# Designing an antibody against a Sporocytophaga ferredoxin

Target, ferredoxin from Sporocytophaga: MVNQDELIEILSACSVVCKKCAAACLMENNFEKYSICARLNLDCAGITNITGELSVRGSAVLYKQLEVCIEICRLCAEECENHPEIPLCKSCAEICYRCQRDCESYNHQHSI

Starting antibody Fv: VH: EVQLVESGGGLIQPGGSLRLSCAASGLTLSDYNMHWVRQAPGKGLEWVSVLFKRRMTAYADSVKGRFTISRNNSKNTLYLQMNSLRAEDTAIYYCARGRNFHLDSWGQGTLVTVSS VL: DIQMTQSPSSVSASVGDRVTITCRASQGIRNYLAWYQQKPGKAPQLLIYAASNLQSGVPPRFSGSGSGTDFTLTITSLQPEDFASYYCQQSFDISSGTFGGGTKVEIK

The two are predicted to dock like this:
């Protein structure tokens, strides 16, 4: 079981790591190779941040937002796996998969 | 029906190498995190390695640097390349399909014996 | 690494007995714990996931409880087919899957 505080913690941690990973991707000279990873990390950072805010407020749209959050965390993690030469991408993939798992668990427990 | 079948085990001397295979049917390996777990004769289960859906991997400290997990998607087959084998690597090696909370499908295992 | 301490290491019991097996994690793992049964010469099979959820096809005499660091597997009326080894495994760390040391349940 994932409670509200645990969900907020993982969403915040994932958002921070995705911001760092996006910055690392954008600092690479090969734009074509890293542009998708950078964009997915920025999307994931924004979506996990707003999801955390909605969780704190008990928003009526939280559970639909969690579906979006689950999807972007998965996509971001899978893309980060493709860039093992950037150490932050391994950490980002790990936190995004953990965040996906915890969001799935929370959403299943509290679906309306 | 999900099936996982391990092969490639055998008798090998210390310092030698083996490659284990795990052929999968009823599932696409790249949809799951796939694991190797081993069991020394008369002992408990020891987690060895995971390959995530793409290329990310992790290893138990006891095998790090010596074992490499990999996959061939066109053959739907998982591999464990084992180098610099030691007597303590003697075990039955299982492949298993990972879920968020558990390993829900296991092969029957393949025996690796490392002795002089 | 998250260490899993399982006790007892073995239990002698009779058909119909209640058997309790415990597993302790070296840090909080919430409910990311699974239980497996292994019969001699066979691969392990999943019994319980997420600490308390029975896998499909597992008889209801098996139950799991606990969260955080302390977990229990209970068999409420031991049957002949339940004489086996049982293992807990944490899945909290997705890049590791450490097992407890196992519990062998033997006929008395």
């Amino acid at each position: 079981m994932v409670n509200q505080d645990e969900l907020i913690e993982i969403l915040s941690a994932c958002s921070v790591v995705c911001k760092k990973c996006a910055a690392a991707c954008l600092m690479e000279n090969n734009f074509e190779k890293y542009s998708i990873c950078a964009r997915l990390n920025l999307d994931c950072a924004g979506i996990t941040n707003i999801t955390g805010e909605l969780s704190v407020r008990g928003s009526a749209v939280l559970y639909k937002q969690l579906e979006v959050c689950i999807e972007i965390c998965r996509l971001c993690a899978e893309e980060c796996e493709n860039h093992p030469e950037i150490p932050l991408c391994k950490s980002c993939a790990e936190i995004c998969y953990r965040c996906q798992r915890d969001c799935e668990s929370y959403n299943h427990q509290h679906s309306i | 029906e999900v099936q996982l079948v391990e092969s490639g085990g055998g008798l090998i001397q210390p310092g030698g190498s083996l490659r284990l295979s795990c052929a999968a049917s009823g599932l696409t390996l790249s949809d799951y995190n796939m694991h190797w777990v081993r069991q020394a004769p008369g002992k408990g289960l020891e987690w060895v390695s995971v390959l995530f859906k793409r290329r990310m991997t992790a290893y138990a400290d006891s095998v790090k640097g010596r074992f490499t997990i990999s996959r061939n998607n066109s053959k739907n087959t998982l591999y464990l390349q084992m180098n610099s084998l030691r007597a303590e690597d003697t075990a039955i090696y299982y492949c298993a399909r990972g879920r968020n909370f558990h390993l829900d499908s296991w092969g029957q295992g393949t025996l690796v014996t490392v002795s002089s | 690494d998250i260490q899993m301490t399982q006790s007892p290491s073995s239990v002698s019991a009779s058909v119909g007995d209640r058997v309790t097996i415990t597993c302790r994690a070296s840090q909080g793992i919430r409910n990311y714990l699974a239980w497996y049964q292994q019969k001699p010469g066979k691969a392990p099979q999943l019994l319980i996931y997420a600490a308390s959820n029975l896998q499909s096809g597992v008889p209801p005499r098996f139950s799991g409880s606990g969260s955080g660091t302390d977990f229990t597997l209970t068999i409420t009326s031991l049957q002949p087919e339940d004489f086996a080894s049982y293992y807990c495994q944490q899945s909290f760390d997705i890049s590791s899957g450490t097992f407890g040391g196992g519990t062998k349940v033997e006929i008395k």

All structures and binding outcomes here are computed by a model, not measured.

## The heavy-chain loops and the L:CDR3 edge

The first variant changes N to H at position H:33 and N to D at H:100. (H: and L: mark the antibody chains, each numbered sequentially; unprefixed residues are the target's.) H:N33 has no stable contact, and H:N100 only grazes R101 and E104. The pair scores above the starting design and becomes the reference. H:H33 packs against Y97, while H:D100 sits near the like-charged E104. The ring contact is the likelier benefit, though neither edit is tested alone.

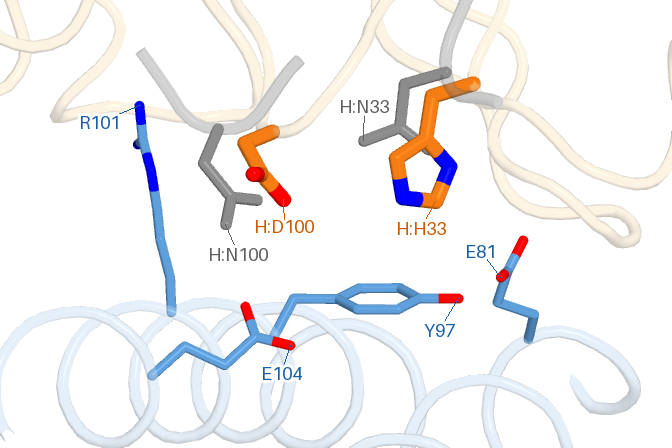
The H:33 and H:100 edits near E81, Y97, R101 and E104, with old side chains gray, new ones orange and target residues blue. Dashes in these pictures mark polar contacts in a single prediction; the text counts only contacts that most of the models share.

Next come F to L at H:52 and K to L at H:53. The phenylalanine rests on E81 and Y97, and the lysine forms a salt bridge with E78. The predicted effect is strongly negative. Both leucines still touch the target, but the aromatic ring and the charge pair are gone, and either could matter. Hydrogen bonds from H:T57 to K90 and L:S91 to R101 also disappear.

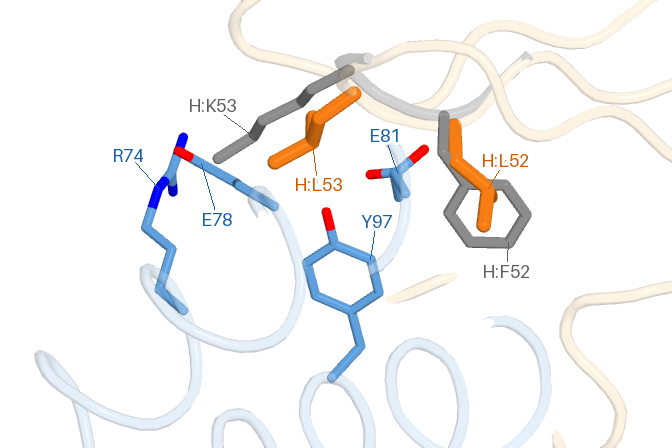
Leucines at H:52 and H:53, with R74, E78, E81 and Y97.

Changing S to G at L:95 removes a side chain that hydrogen-bonds to E94. This variant scores about level with the reference, which stays. Glycine makes no lasting contact, and the same H:T57 and L:S91 bonds vanish again, so all three bonds look dispensable.

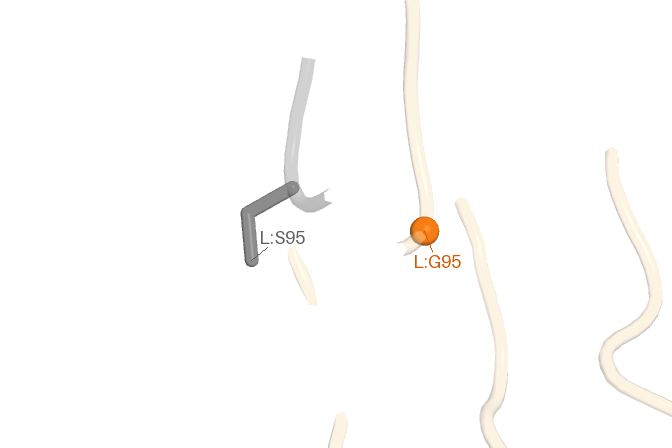
The S to G edit at L:95, with the old binder superimposed on the new pose.

Another variant pairs T to W at H:57 with F to W at H:101. The H:T57 backbone bonds to K90, and H:F101 lies against Y97 and R101. Together the edits are expected to reduce affinity. H:W57 merely brushes K90, H:W101 keeps R101 but loses Y97, and L:Y32 stops packing on D102. The larger rings may fit poorly.

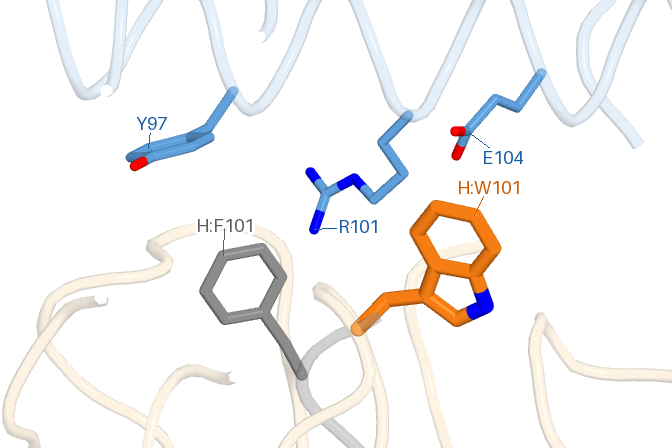
The F to W edit at H:101, with Y97, R101 and E104.

## H:CDR2 and L:CDR1

K to N at H:53 comes with Y to R at L:32. The lysine pairs with E78; the tyrosine packs against R101 and D102 and hydrogen-bonds to the latter. The variant scores far below the reference, and the model cannot place it reliably. Losing a salt bridge and putting a positive charge near R101 are both plausible causes.

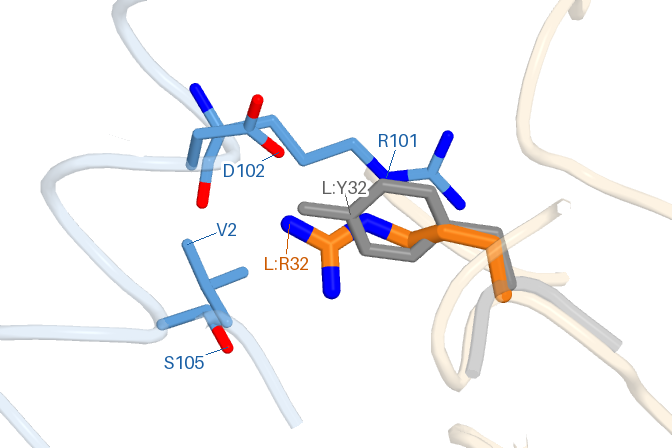
The Y to R edit at L:32, overlaid on the reference pose near V2, R101, D102 and S105.

The next edits are R to N at H:54 and N to T at L:31. H:R54 lies along E78, E81 and N82, with a salt bridge to E78 and a backbone bond to E81, while L:N31 hardly reaches M1. The predicted effect is large and negative. With the pose uncertain, one can only guess that asparagine is too short to replace arginine's packing.

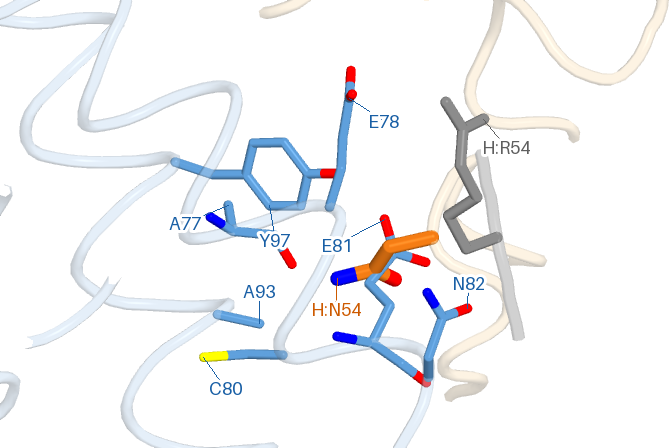
The R to N edit at H:54, overlaid on the reference pose beside E78, E81, N82 and Y97.

A single edit, F to P at H:52, replaces the ring lying on E81 and Y97. It is expected to reduce affinity sharply, and no dependable pose emerges. Proline removes the aromatic surface and constrains the backbone, which may disturb the whole loop.

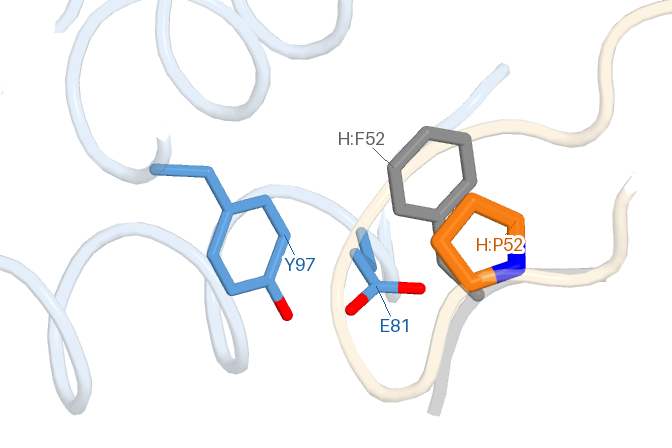
The F to P edit at H:52, overlaid on the reference pose with E81 and Y97.

Then come R to K at H:54, where arginine spans E78, E81 and N82, and A to S at H:58, which has no regular contact. This variant scores above the reference and replaces it. H:K54 keeps the packing and the backbone bond but loses the E78 salt bridge, and H:S58 stays off the target. The contacts don't explain the gain, though they suggest that this bridge is optional.

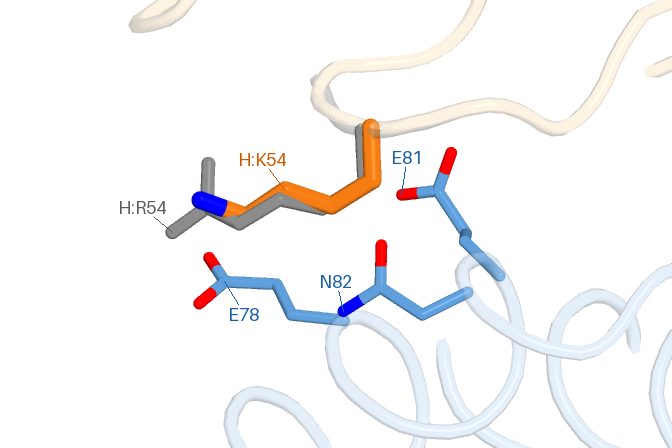
The R to K edit at H:54, with E78, E81 and N82.

F to R at H:52 is combined with D to W at H:100, altering the ring on E81 and Y97 and the acid near E104. The pair scores well below the reference by a wide margin and has no trustworthy pose. Any relief from repulsion at E104 may be outweighed by the lost phenylalanine or the added bulk.

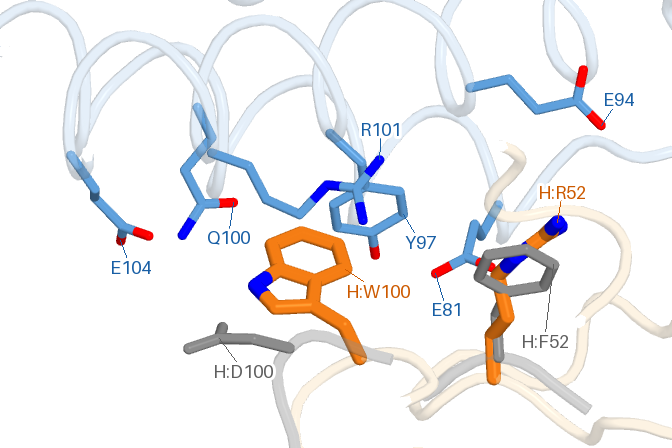
Arginine at H:52 and tryptophan at H:100, with E81, Y97, R101 and E104.

## Around E6, R101 and D102

In the light chain, Y to D at L:32 accompanies I to T at L:94. The tyrosine contacts R101 and D102, and the isoleucine packs against E94, Y97 and R98. The predicted effect is negative. L:D32 gains a salt bridge to R101, but L:T94 only skims E94. One new charge pair apparently cannot repay the packing lost at both sites.

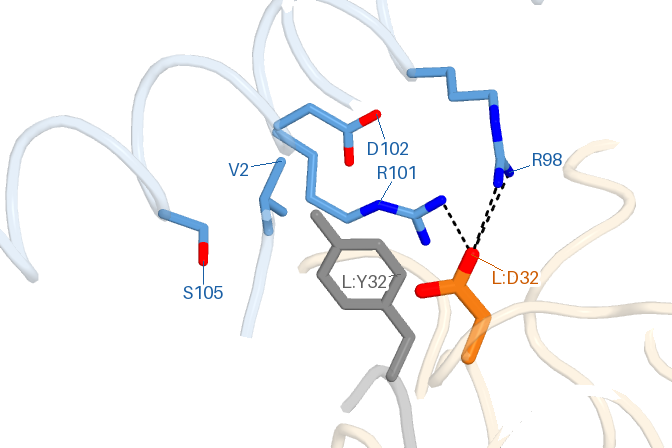
The Y to D edit at L:32, with R98, R101 and D102.

H to Y at H:33 is tried with R to W at L:30. The histidine touches Y97, and the arginine forms salt bridges to E6 and D102, despite nearby R98. The variant scores below the reference. H:Y33 still meets Y97, and L:W30 covers both acids without balancing their charge. H:K53 also loses E78, so missing salt bridges may be the cost.

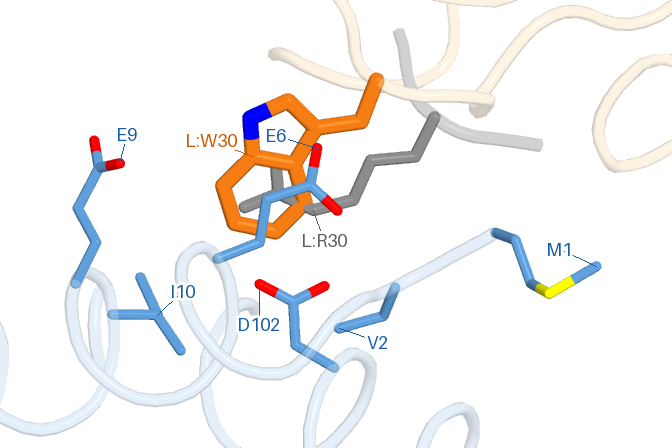
The R to W edit at L:30, with M1, V2, E6 and D102.

Another pair is R to L at H:55 and R to I at L:30. H:R55 packs on N82 and P84 and bonds to the N82 backbone; L:R30 bridges E6 and D102. These edits are expected to reduce affinity. H:L55 makes just a backbone bond to E81, and L:I30 settles against M1, V2 and E6. Hydrophobic side chains seem poor substitutes for these polar contacts.

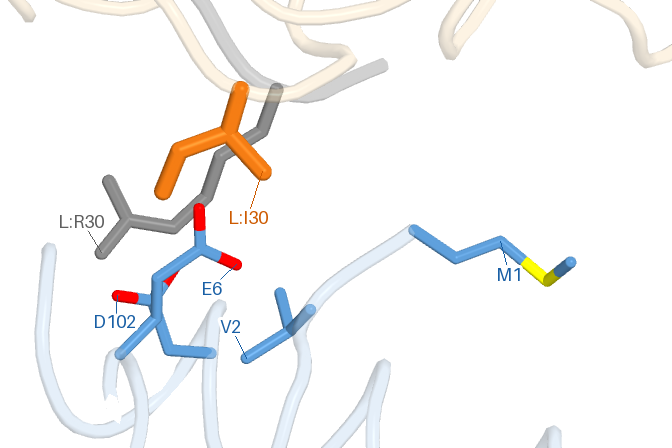
The R to I edit at L:30, with M1, V2, E6 and D102.

N to D at L:31 changes a residue that now packs on M1. The edit is expected to enhance affinity and is carried forward as the new reference. L:D31 forms a salt bridge and a backbone hydrogen bond with R101, and also bonds to the M1 backbone. The likely advantage is that it meets R101's charge while L:Y32 stays in place.

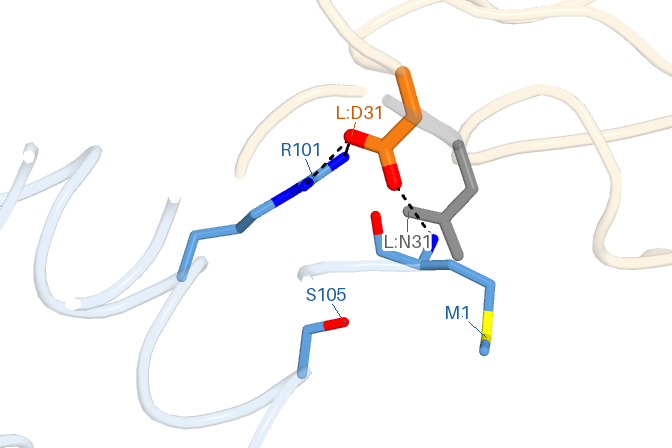
The N to D edit at L:31, with M1, R101 and S105.

Next door, Y to E at L:32 replaces a ring that now packs on R98 and R101 and hydrogen-bonds to D102 and the R98 backbone. The variant scores far below the reference. L:E32 pairs with R101, but it loses R98 and sits near negative D102, while L:R30 loses its bridge to E6. An acid probably suits this mixed-charge spot much less than L:31.

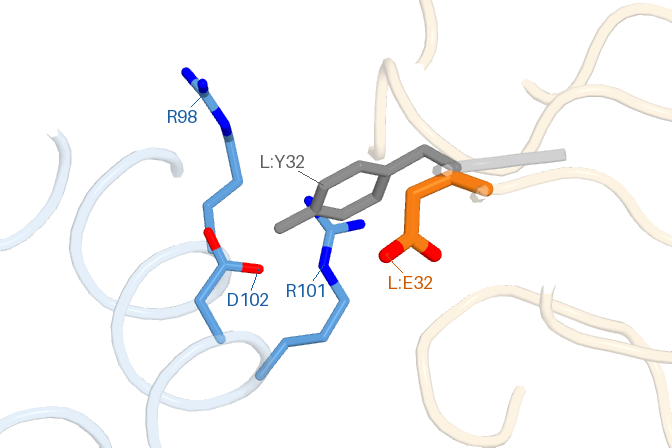
The Y to E edit at L:32, with R98, R101 and D102.

## The aromatic contacts of both chains

F to I at H:52 and D to R at H:100 again change the residues on E81 and Y97 and beside E104. The predicted effect is strongly negative, and the binding pose is unresolved. Arginine might attract E104 but could repel R101. Every variant lacking H:F52 fares much worse, which points toward the missing ring.

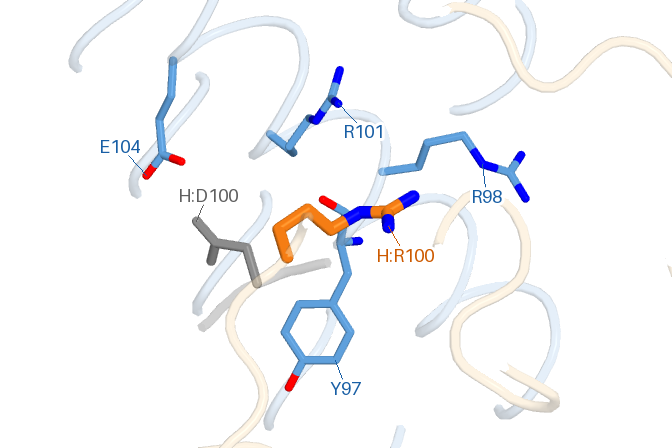
The D to R edit at H:100, overlaid on the reference pose with Y97, R98, R101 and E104.

Y to N at L:32 swaps the ring contacting R98, R101 and D102 for a small, neutral amide. It scores below the reference. L:N32 makes only glancing contact with R101. Since no charge is added, the result suggests that tyrosine's own packing and hydrogen bonding matter.

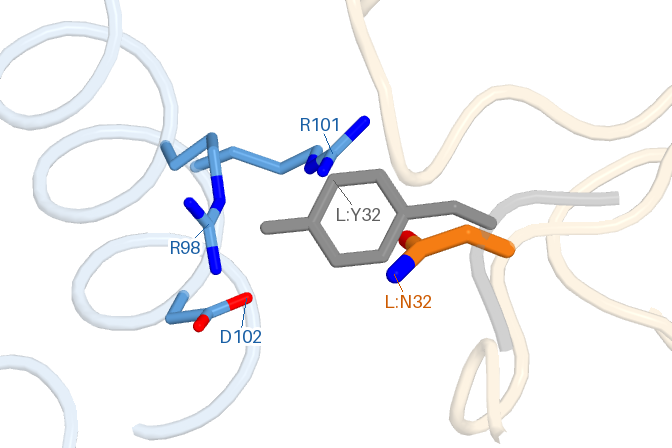
The Y to N edit at L:32, with R98, R101 and D102.

## What this target favors

The best design carries H:H33, H:K54, H:S58, H:D100 and L:D31. It scores far above the start, and its interface is predicted with confidence.

Its sequence: VH: EVQLVESGGGLIQPGGSLRLSCAASGLTLSDYHMHWVRQAPGKGLEWVSVLFKKRMTSYADSVKGRFTISRNNSKNTLYLQMNSLRAEDTAIYYCARGRDFHLDSWGQGTLVTVSS VL: DIQMTQSPSSVSASVGDRVTITCRASQGIRDYLAWYQQKPGKAPQLLIYAASNLQSGVPPRFSGSGSGTDFTLTITSLQPEDFASYYCQQSFDISSGTFGGGTKVEIK

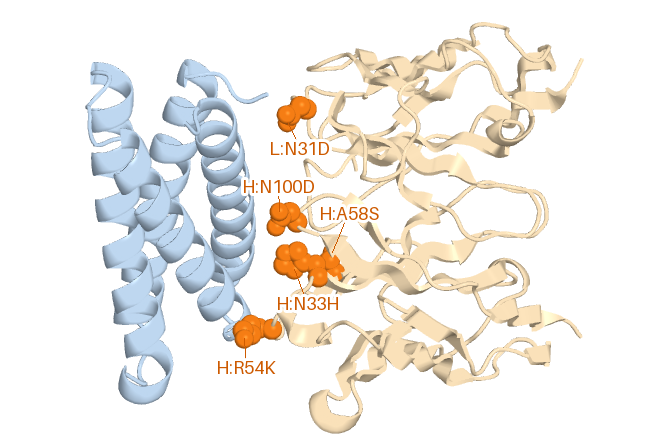
The final complex, with the target pale blue, the binder pale orange and changed side chains as orange spheres.

The predictions favor rings against the target's helices: phenylalanine at H:52 on E81 and Y97, and tyrosine at L:32 across R98, R101 and D102. H:H33 and H:F101 add packing on Y97, though they are tested only in paired edits.

Around these rings, the models prefer complementary charge. The clearest case is aspartate at L:31, facing R101. Paired edits also support lysine at H:53 for E78, arginine at L:30 for E6 and D102, and long basic side chains at H:54 and H:55 along the stretch from E78 to P84. The serine at L:95 appears optional.

The predictions argue against removing the rings at H:52 or L:32, even to gain a salt bridge, and against trading the basic residues for hydrophobic or short ones. With less certainty, they also disfavor tryptophan at H:57, H:100 or H:101 and a smaller, polar residue in place of L:I94.